# Tuning an antibody Fv against an EF-1-alpha C-terminal domain-related protein

The target was a Sphingobacterium protein related to the C-terminal domain of elongation factor 1-alpha, possibly just one domain of the full protein. The site spanned several strands and adjoining loops, mixing charged side chains with hydrophobic ones.

Target sequence: MLEAKNQGWRFPVQWVIRPQSADLHDYRGYAGRVLGEGLTVGEEVLVLPNGSRTRIKSIEFNGEQLQEAQNGSSVIVHLQDEIDISRGDYIISANHPARTEKSFEANISWFENKELDTSQIYLLQTHSKVSKIKIPEILFKYDIHNQEQLYNQSIGLNDIGRVVIKSADEIIFDKQNEFSENSRAIIIDPRTNLTVAAAIL

Starting Fv: VH: EVQLVESGGGLVQPGGSLRLSCAASGFTFDNNDMHWVRQAPGKGLEWVASIDTDLDLTYYADSVKGRFTISADTSKNTAYLQMNSLRAEDTAVYYCARKEGRQKKGKRLVYWGQGTLVTVSS VL: DIQMTQSPSSLSASVGDRVTITCRASQSPFYVVAWYQQKPGKAPKLLIYSASNLQSGVPSRFSGSRSGTDFTLTISSLQPEDFATYYCQQTLYDPGTFGEGTKVEIK

All structures and effects here came from a prediction model, so real binding may differ. Numbering is sequential along each chain. Antibody residues are marked HC (heavy chain) or LC (light chain), and unmarked residues are the target's. Each candidate was built from, and compared with, the reference: the best design so far, initially the starting Fv.

## Candidate 1

The HC N31Y/G101N/Q103T variant was predicted to bind about as tightly as the reference. HC Thr103 kept the backbone hydrogen bond that glutamine had made to Thr118. HC positions 31 and 101 had only grazed the target and now made no steady contact, so little was at stake.

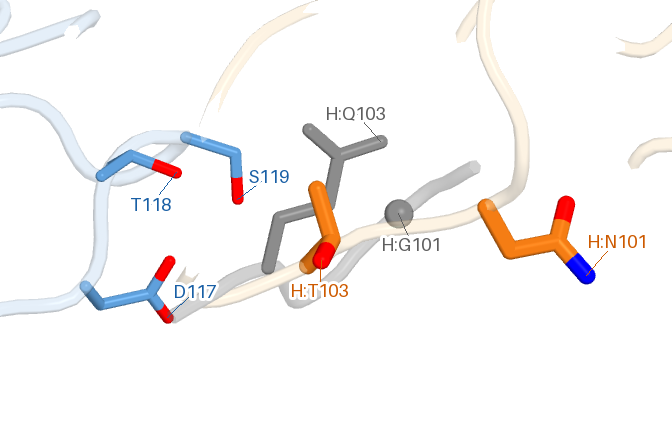
HC Q103T/G101N near Asp117, Thr118 and Ser119, with old side chains gray, new ones orange and target residues blue. Each close-up shows one of several predicted models, with close polar atoms joined by dashes; the text goes by what most predictions agree on, which may be fewer bonds.

## Candidate 2

HC L57A with LC F30Y/Y93L made the Fv stickier in the model and became the reference. LC Tyr30 kept phenylalanine's packing on Leu139 and Phe140 and added hydrogen bonds to Glu105 and Arg162, as suits a hydroxyl-bearing ring at a hydrophobic patch's polar rim. LC Leu93 packed on Phe104, where tyrosine had made no steady contact. HC Ala57 touched Ala168, whereas leucine had touched Lys102.

The pose also shifted: HC Asp33 and HC Asp52 gained salt bridges to Lys166, while backbone hydrogen bonds from HC Gln103 and HC Lys107 disappeared. No single mutation could be credited.

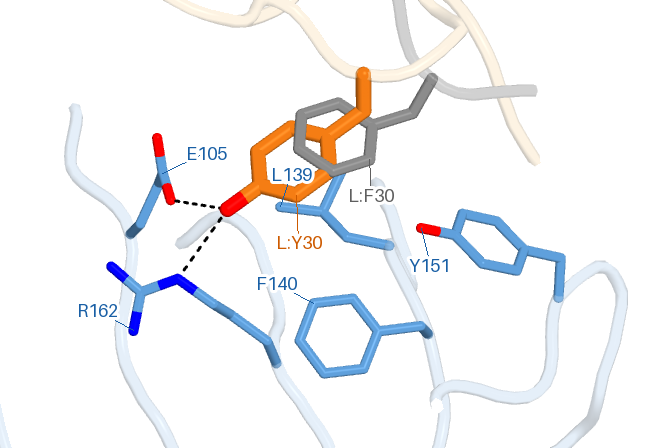
LC F30Y among Glu105, Leu139, Phe140 and Arg162.

## Candidate 3

HC D52Y/D54S/L55Y fell far short of the reference in predicted binding, with no reliable pose. Both aspartates had formed salt bridges with Lys134, and HC Leu55 had nestled against Ile121, Ile133 and neighboring lysines. Removing two negative charges while adding two bulky rings probably spoiled both charge pairing and fit.

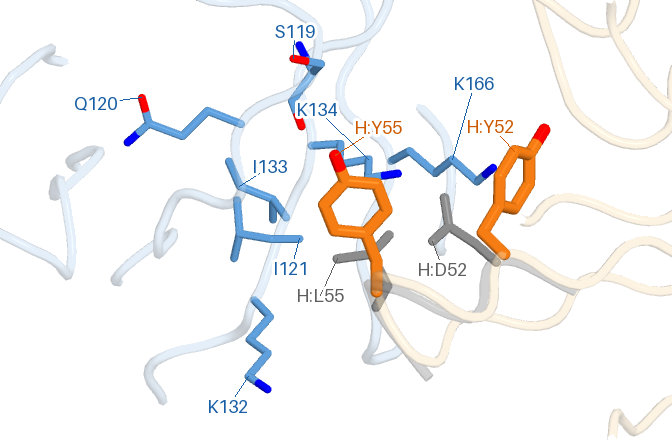
HC L55Y/D52Y overlaid on the reference pose near Ile121, Ile133, Lys134 and Lys166.

## Candidate 4

Against the reference, HC G106S with LC L92E/L93Y was predicted to leave a far poorer binder, which the model could not place confidently. HC Gly106 had made a backbone hydrogen bond to Glu137. LC Leu92 had packed on Leu139 and Val164, unpromising neighbors for a carboxylate, and reverting LC Leu93 removed the side chain that had met Phe104.

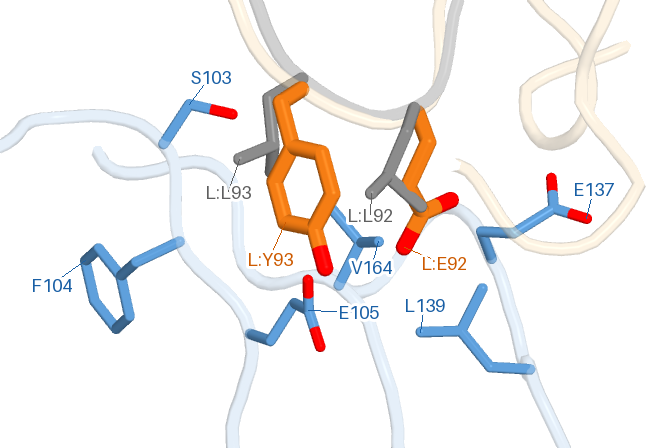
LC L92E/L93Y overlaid on the reference pose near Phe104, Leu139 and Val164.

## Candidate 5

With HC D33E/E100L/K104N, predicted binding held roughly steady. HC Glu33 preserved the Lys166 salt bridge, and HC position 100 stayed out of steady contact. HC Asn104 packed on Pro136, which lysine had only brushed, while HC Asp52 lost its packing on Lys134.

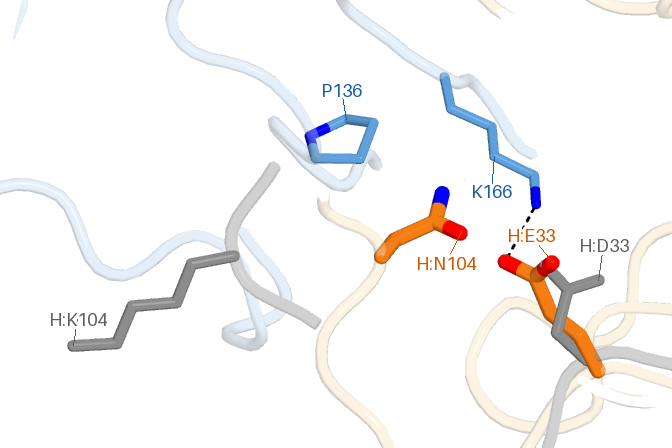
HC K104N/D33E near Pro136 and Lys166, with the old binder overlaid on the new pose.

## Candidate 6

The HC Y59D/G106K/K107E variant was predicted to bind far more weakly and had no dependable pose. HC Tyr59 had packed on Lys102 and Lys166 and hydrogen-bonded to the Ser167 backbone, a reach aspartate lacks. Reversing HC Lys107's charge might have relieved repulsion from Lys166, but any benefit was apparently swamped by replacing that tyrosine, HC Gly106, or both.

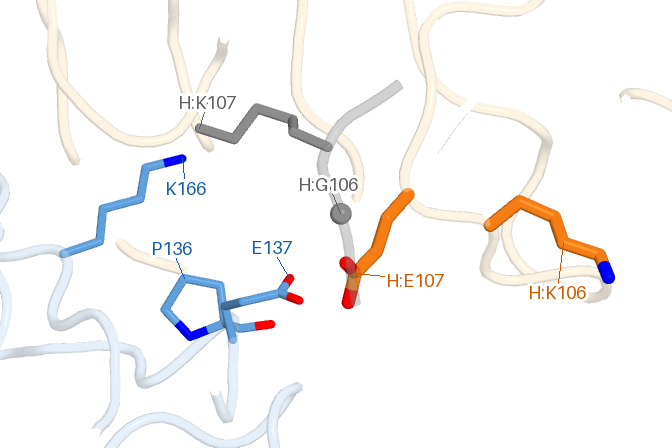
HC G106K/K107E overlaid on the reference pose near Pro136, Glu137 and Lys166.

## Candidate 7

HC D54E/K107L with LC D94G increased the modelled grip and became the reference. The longer HC Glu54 kept the Lys134 salt bridge and also packed on Ile121. HC Leu107 made no steady contact but removed a positive charge near Lys166. LC position 94 only skimmed the target, before and after, though neighboring LC Leu93 gained a backbone hydrogen bond to Ser103.

HC Leu55 also picked up Ala168. Together these changes apparently outweighed losing the salt bridges from HC Asp33 and HC Asp52 to Lys166.

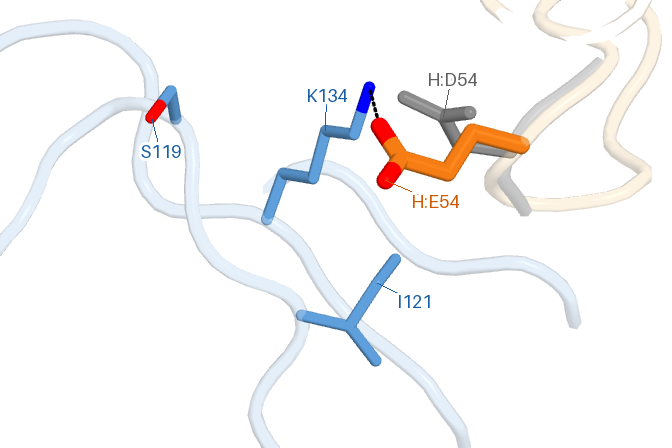
HC D54E beside Ser119, Ile121 and Lys134.

## Candidate 8

HC L55I/E100L/G101Y roughly matched the reference in predicted binding. HC Ile55 kept leucine's contacts with Ile121, Lys132 and Ile133, trading Lys166, Ser167 and Ala168 for Lys134. A similarly sized aliphatic side chain seemed to serve equally well. HC positions 100 and 101 made no steady contact either way.

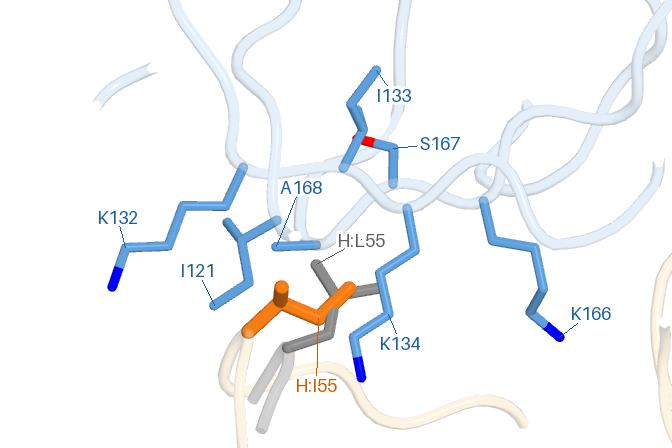
HC L55I among Ile121, Lys132, Ile133, Lys134 and Lys166.

## Candidate 9

Against the reference, HC D33E/G101Y with LC N53T left predicted affinity essentially unchanged. HC Glu33 reached Lys166, which aspartate no longer did, and HC Asp52 regained its own bridge there. The other two positions stayed off the interface. Extra salt bridges brought no evident gain, perhaps because pairing charges also costs them their hydration.

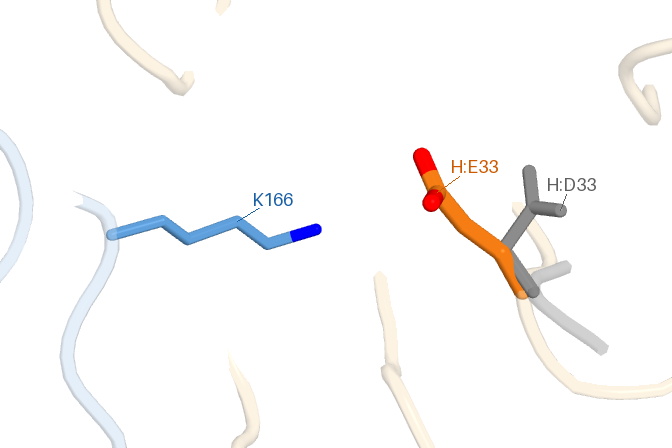
HC D33E beside Lys166.

## Candidate 10

With HC L55Y/Y59H and LC Y30G, predicted binding worsened sharply and no convincing pose emerged. Three well-connected residues changed together. Glycine stripped away LC Tyr30's ring and hydroxyl, histidine shortened HC Tyr59's reach toward Ser167, and tyrosine may have crowded the space HC Leu55 had filled.

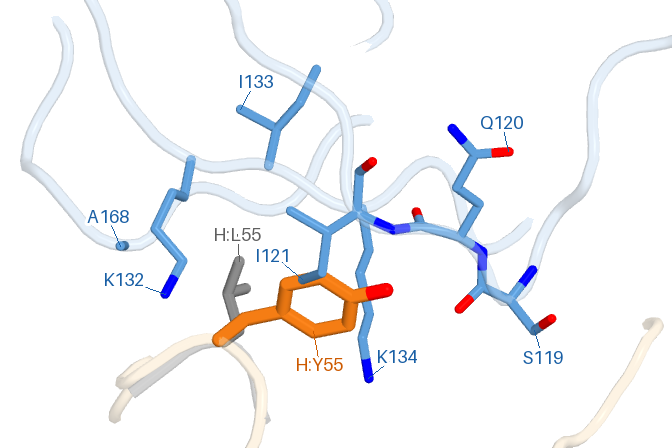
HC L55Y overlaid on the reference pose near Ile121, Lys132, Ile133 and Ala168.

## Candidate 11

The variant carrying HC D56P/Y59L and LC L93G was predicted to bind far more weakly. HC Leu59 kept none of tyrosine's steady contacts, and LC Gly93 lost the Ser103 hydrogen bond and the packing on Ser103, Phe104 and Val164. HC Pro56, like aspartate, merely brushed Ala168. HC Thr58 also lost its backbone hydrogen bond to Lys102, and HC Leu55 left Ile121, suggesting that the loosening spread along CDR-H2.

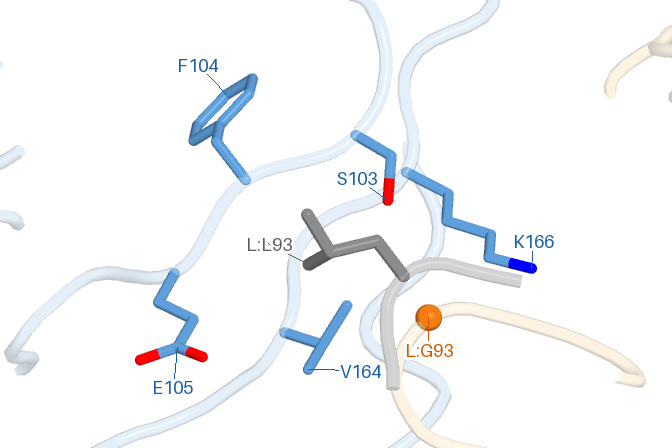
LC L93G near Ser103, Phe104 and Val164.

## Candidate 12

HC K105Q/L109I with LC N53T made the Fv neither more nor less sticky in the model. HC Lys105 had only grazed Pro136, Glu137 and Asn152, whereas glutamine packed on Ile138 and hydrogen-bonded to its backbone. The other two positions made no steady contact. The contacts did not explain why the new bond brought no gain.

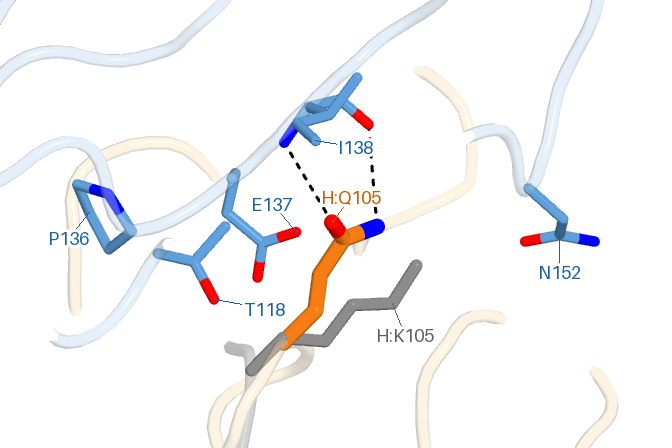
HC K105Q near Pro136, Glu137, Ile138 and Asn152.

## Candidate 13

HC L55I/K105E with LC V32Y badly underperformed the reference in predicted binding, yielding no trustworthy pose. HC L55I had been tolerated in candidate 8, which pointed toward the other mutations. HC Glu105 could have been repelled by Glu137, and a tyrosine may not have fitted where LC Val32 had packed on that same residue.

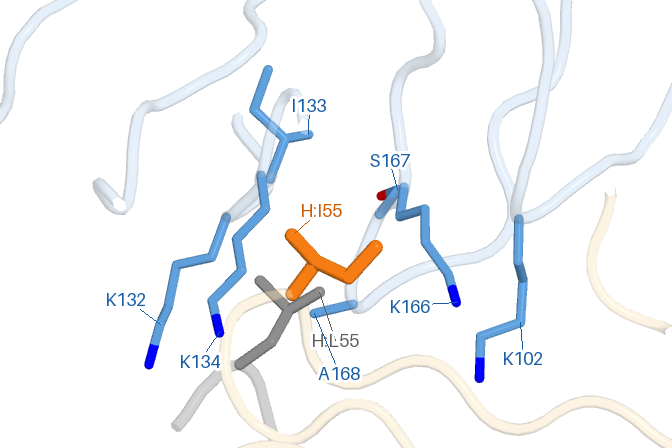
HC L55I overlaid on the reference pose near Lys132, Ile133, Lys134 and Lys166.

## Candidate 14

Against the reference, HC A57L/Q103R/K105E was predicted to give a much poorer binder, without a settled pose. HC Gln103 had packed on Ser119, and arginine brought positive charge toward the Lys134 region. HC Leu57 restored bulk near Ser167 and Ala168, though the starting design had accommodated it. HC K105E was shared with candidate 13, supporting, without proving, repulsion by Glu137.

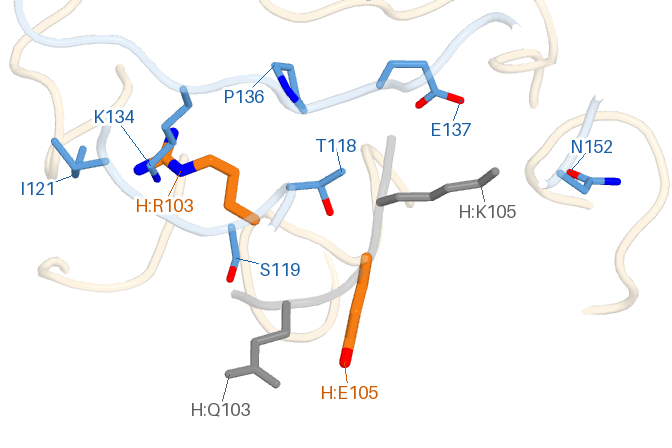
HC K105E/Q103R overlaid on the reference pose near Ser119, Lys134 and Glu137.

## Candidate 15

With LC Y30E/Y31L/G94Q, predicted binding worsened. LC Glu30 still touched Leu139 and Phe140 but lost tyrosine's hydrogen bonds to Glu105 and Arg162. LC Leu31 gave up the aromatic contact with Tyr151. LC Gln94 packed on Ser103, but LC Leu93 lost its hold there. Both HC salt bridges to Lys166 returned, evidently without compensating.

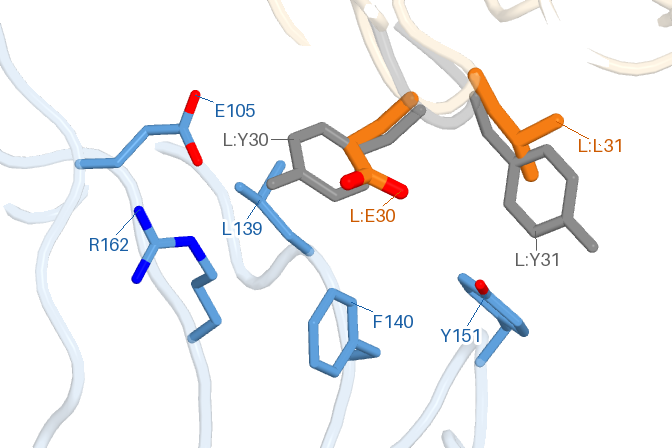
LC Y30E/Y31L near Glu105, Leu139, Phe140, Tyr151 and Arg162.

## Candidate 16

The variant with HC A57P/G106I and LC V32I was predicted to bind far more weakly, and its placement was uncertain. HC Gly106 and LC Val32 had both contacted Glu137, so enlarging them may have crowded it. Proline could also have strained CDR-H2. This was the third different replacement of HC Gly106 to accompany a collapse, though always alongside other mutations.

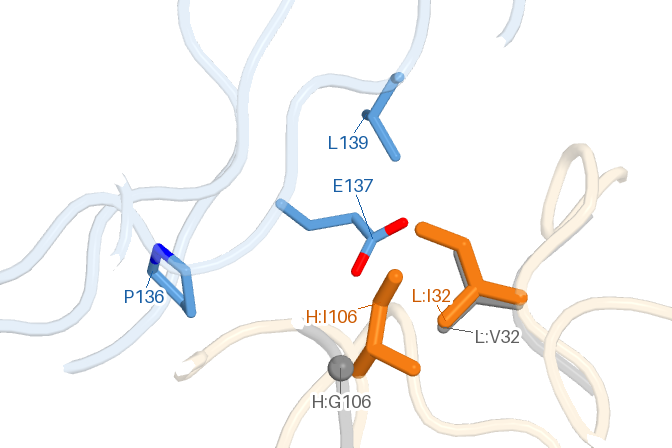
HC G106I and LC V32I overlaid on the reference pose near Pro136, Glu137 and Leu139.

## Candidate 17

LC Y31R/L92M/L93K made the Fv less sticky in the model. LC Arg31 still packed on Tyr151, and LC Met92 added Glu105 and Val164 to leucine's Leu139 contact. LC Lys93, however, only grazed Glu105, losing the Ser103 hydrogen bond and the packing on Phe104 and Val164. Putting a charge in place of that hydrophobic contact was the likeliest cost.

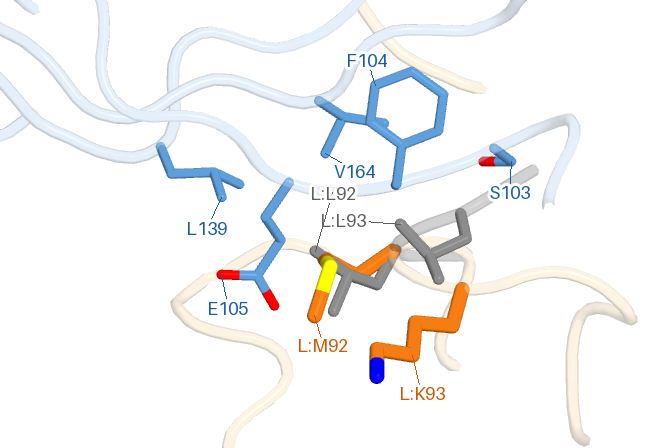
LC L93K/L92M near Ser103, Phe104, Glu105, Leu139 and Val164.

## The best design

Candidate 7 finished best, carrying HC D54E/L57A/K107L and LC F30Y/Y93L/D94G. It was predicted to bind far better than the starting Fv, with a confidently modelled interface.

Final Fv: VH: EVQLVESGGGLVQPGGSLRLSCAASGFTFDNNDMHWVRQAPGKGLEWVASIDTELDATYYADSVKGRFTISADTSKNTAYLQMNSLRAEDTAVYYCARKEGRQKKGLRLVYWGQGTLVTVSS VL: DIQMTQSPSSLSASVGDRVTITCRASQSPYYVVAWYQQKPGKAPKLLIYSASNLQSGVPSRFSGSRSGTDFTLTISSLQPEDFATYYCQQTLLGPGTFGEGTKVEIK

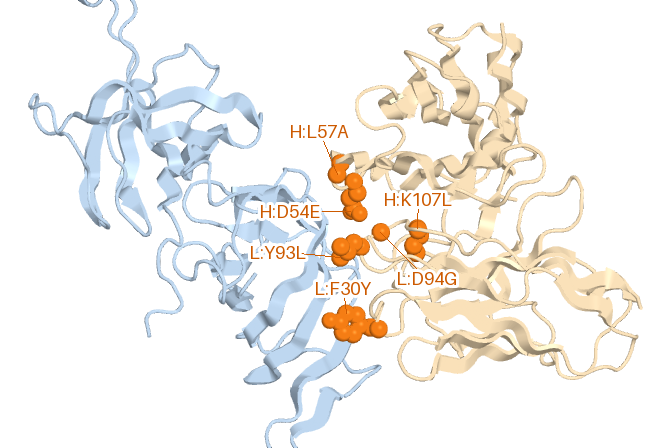
The final complex, with the target pale blue, the Fv pale orange and side chains that differ from the start as orange spheres.

## What this target wants

Mutations always came in groups, so these preferences are inferences. In CDR-H2, the predictions favored acids at HC 52 and 54 for Lys134, leucine or isoleucine at HC 55 against Ile121 and Ile133, and tyrosine at HC 59 to lie along Lys102 and Lys166 and reach the Ser167 backbone.

On the light chain, they favored tyrosine at LC 30, combining packing on Leu139 and Phe140 with hydrogen bonds to Glu105 and Arg162. LC Tyr31 suited Tyr151, while leucines at LC 92 and 93 covered Leu139, Phe104 and Val164. Around Glu137, they favored keeping HC Gly106 and LC Val32 small.

The predictions argued against tyrosine at HC 55, glutamate at HC 105, charges at LC 92 or 93, and probably a positive charge at HC 107 beside Lys166. Extra salt bridges to Lys166, and swaps at HC 100, HC 101 or LC 53, offered no evident predicted benefit.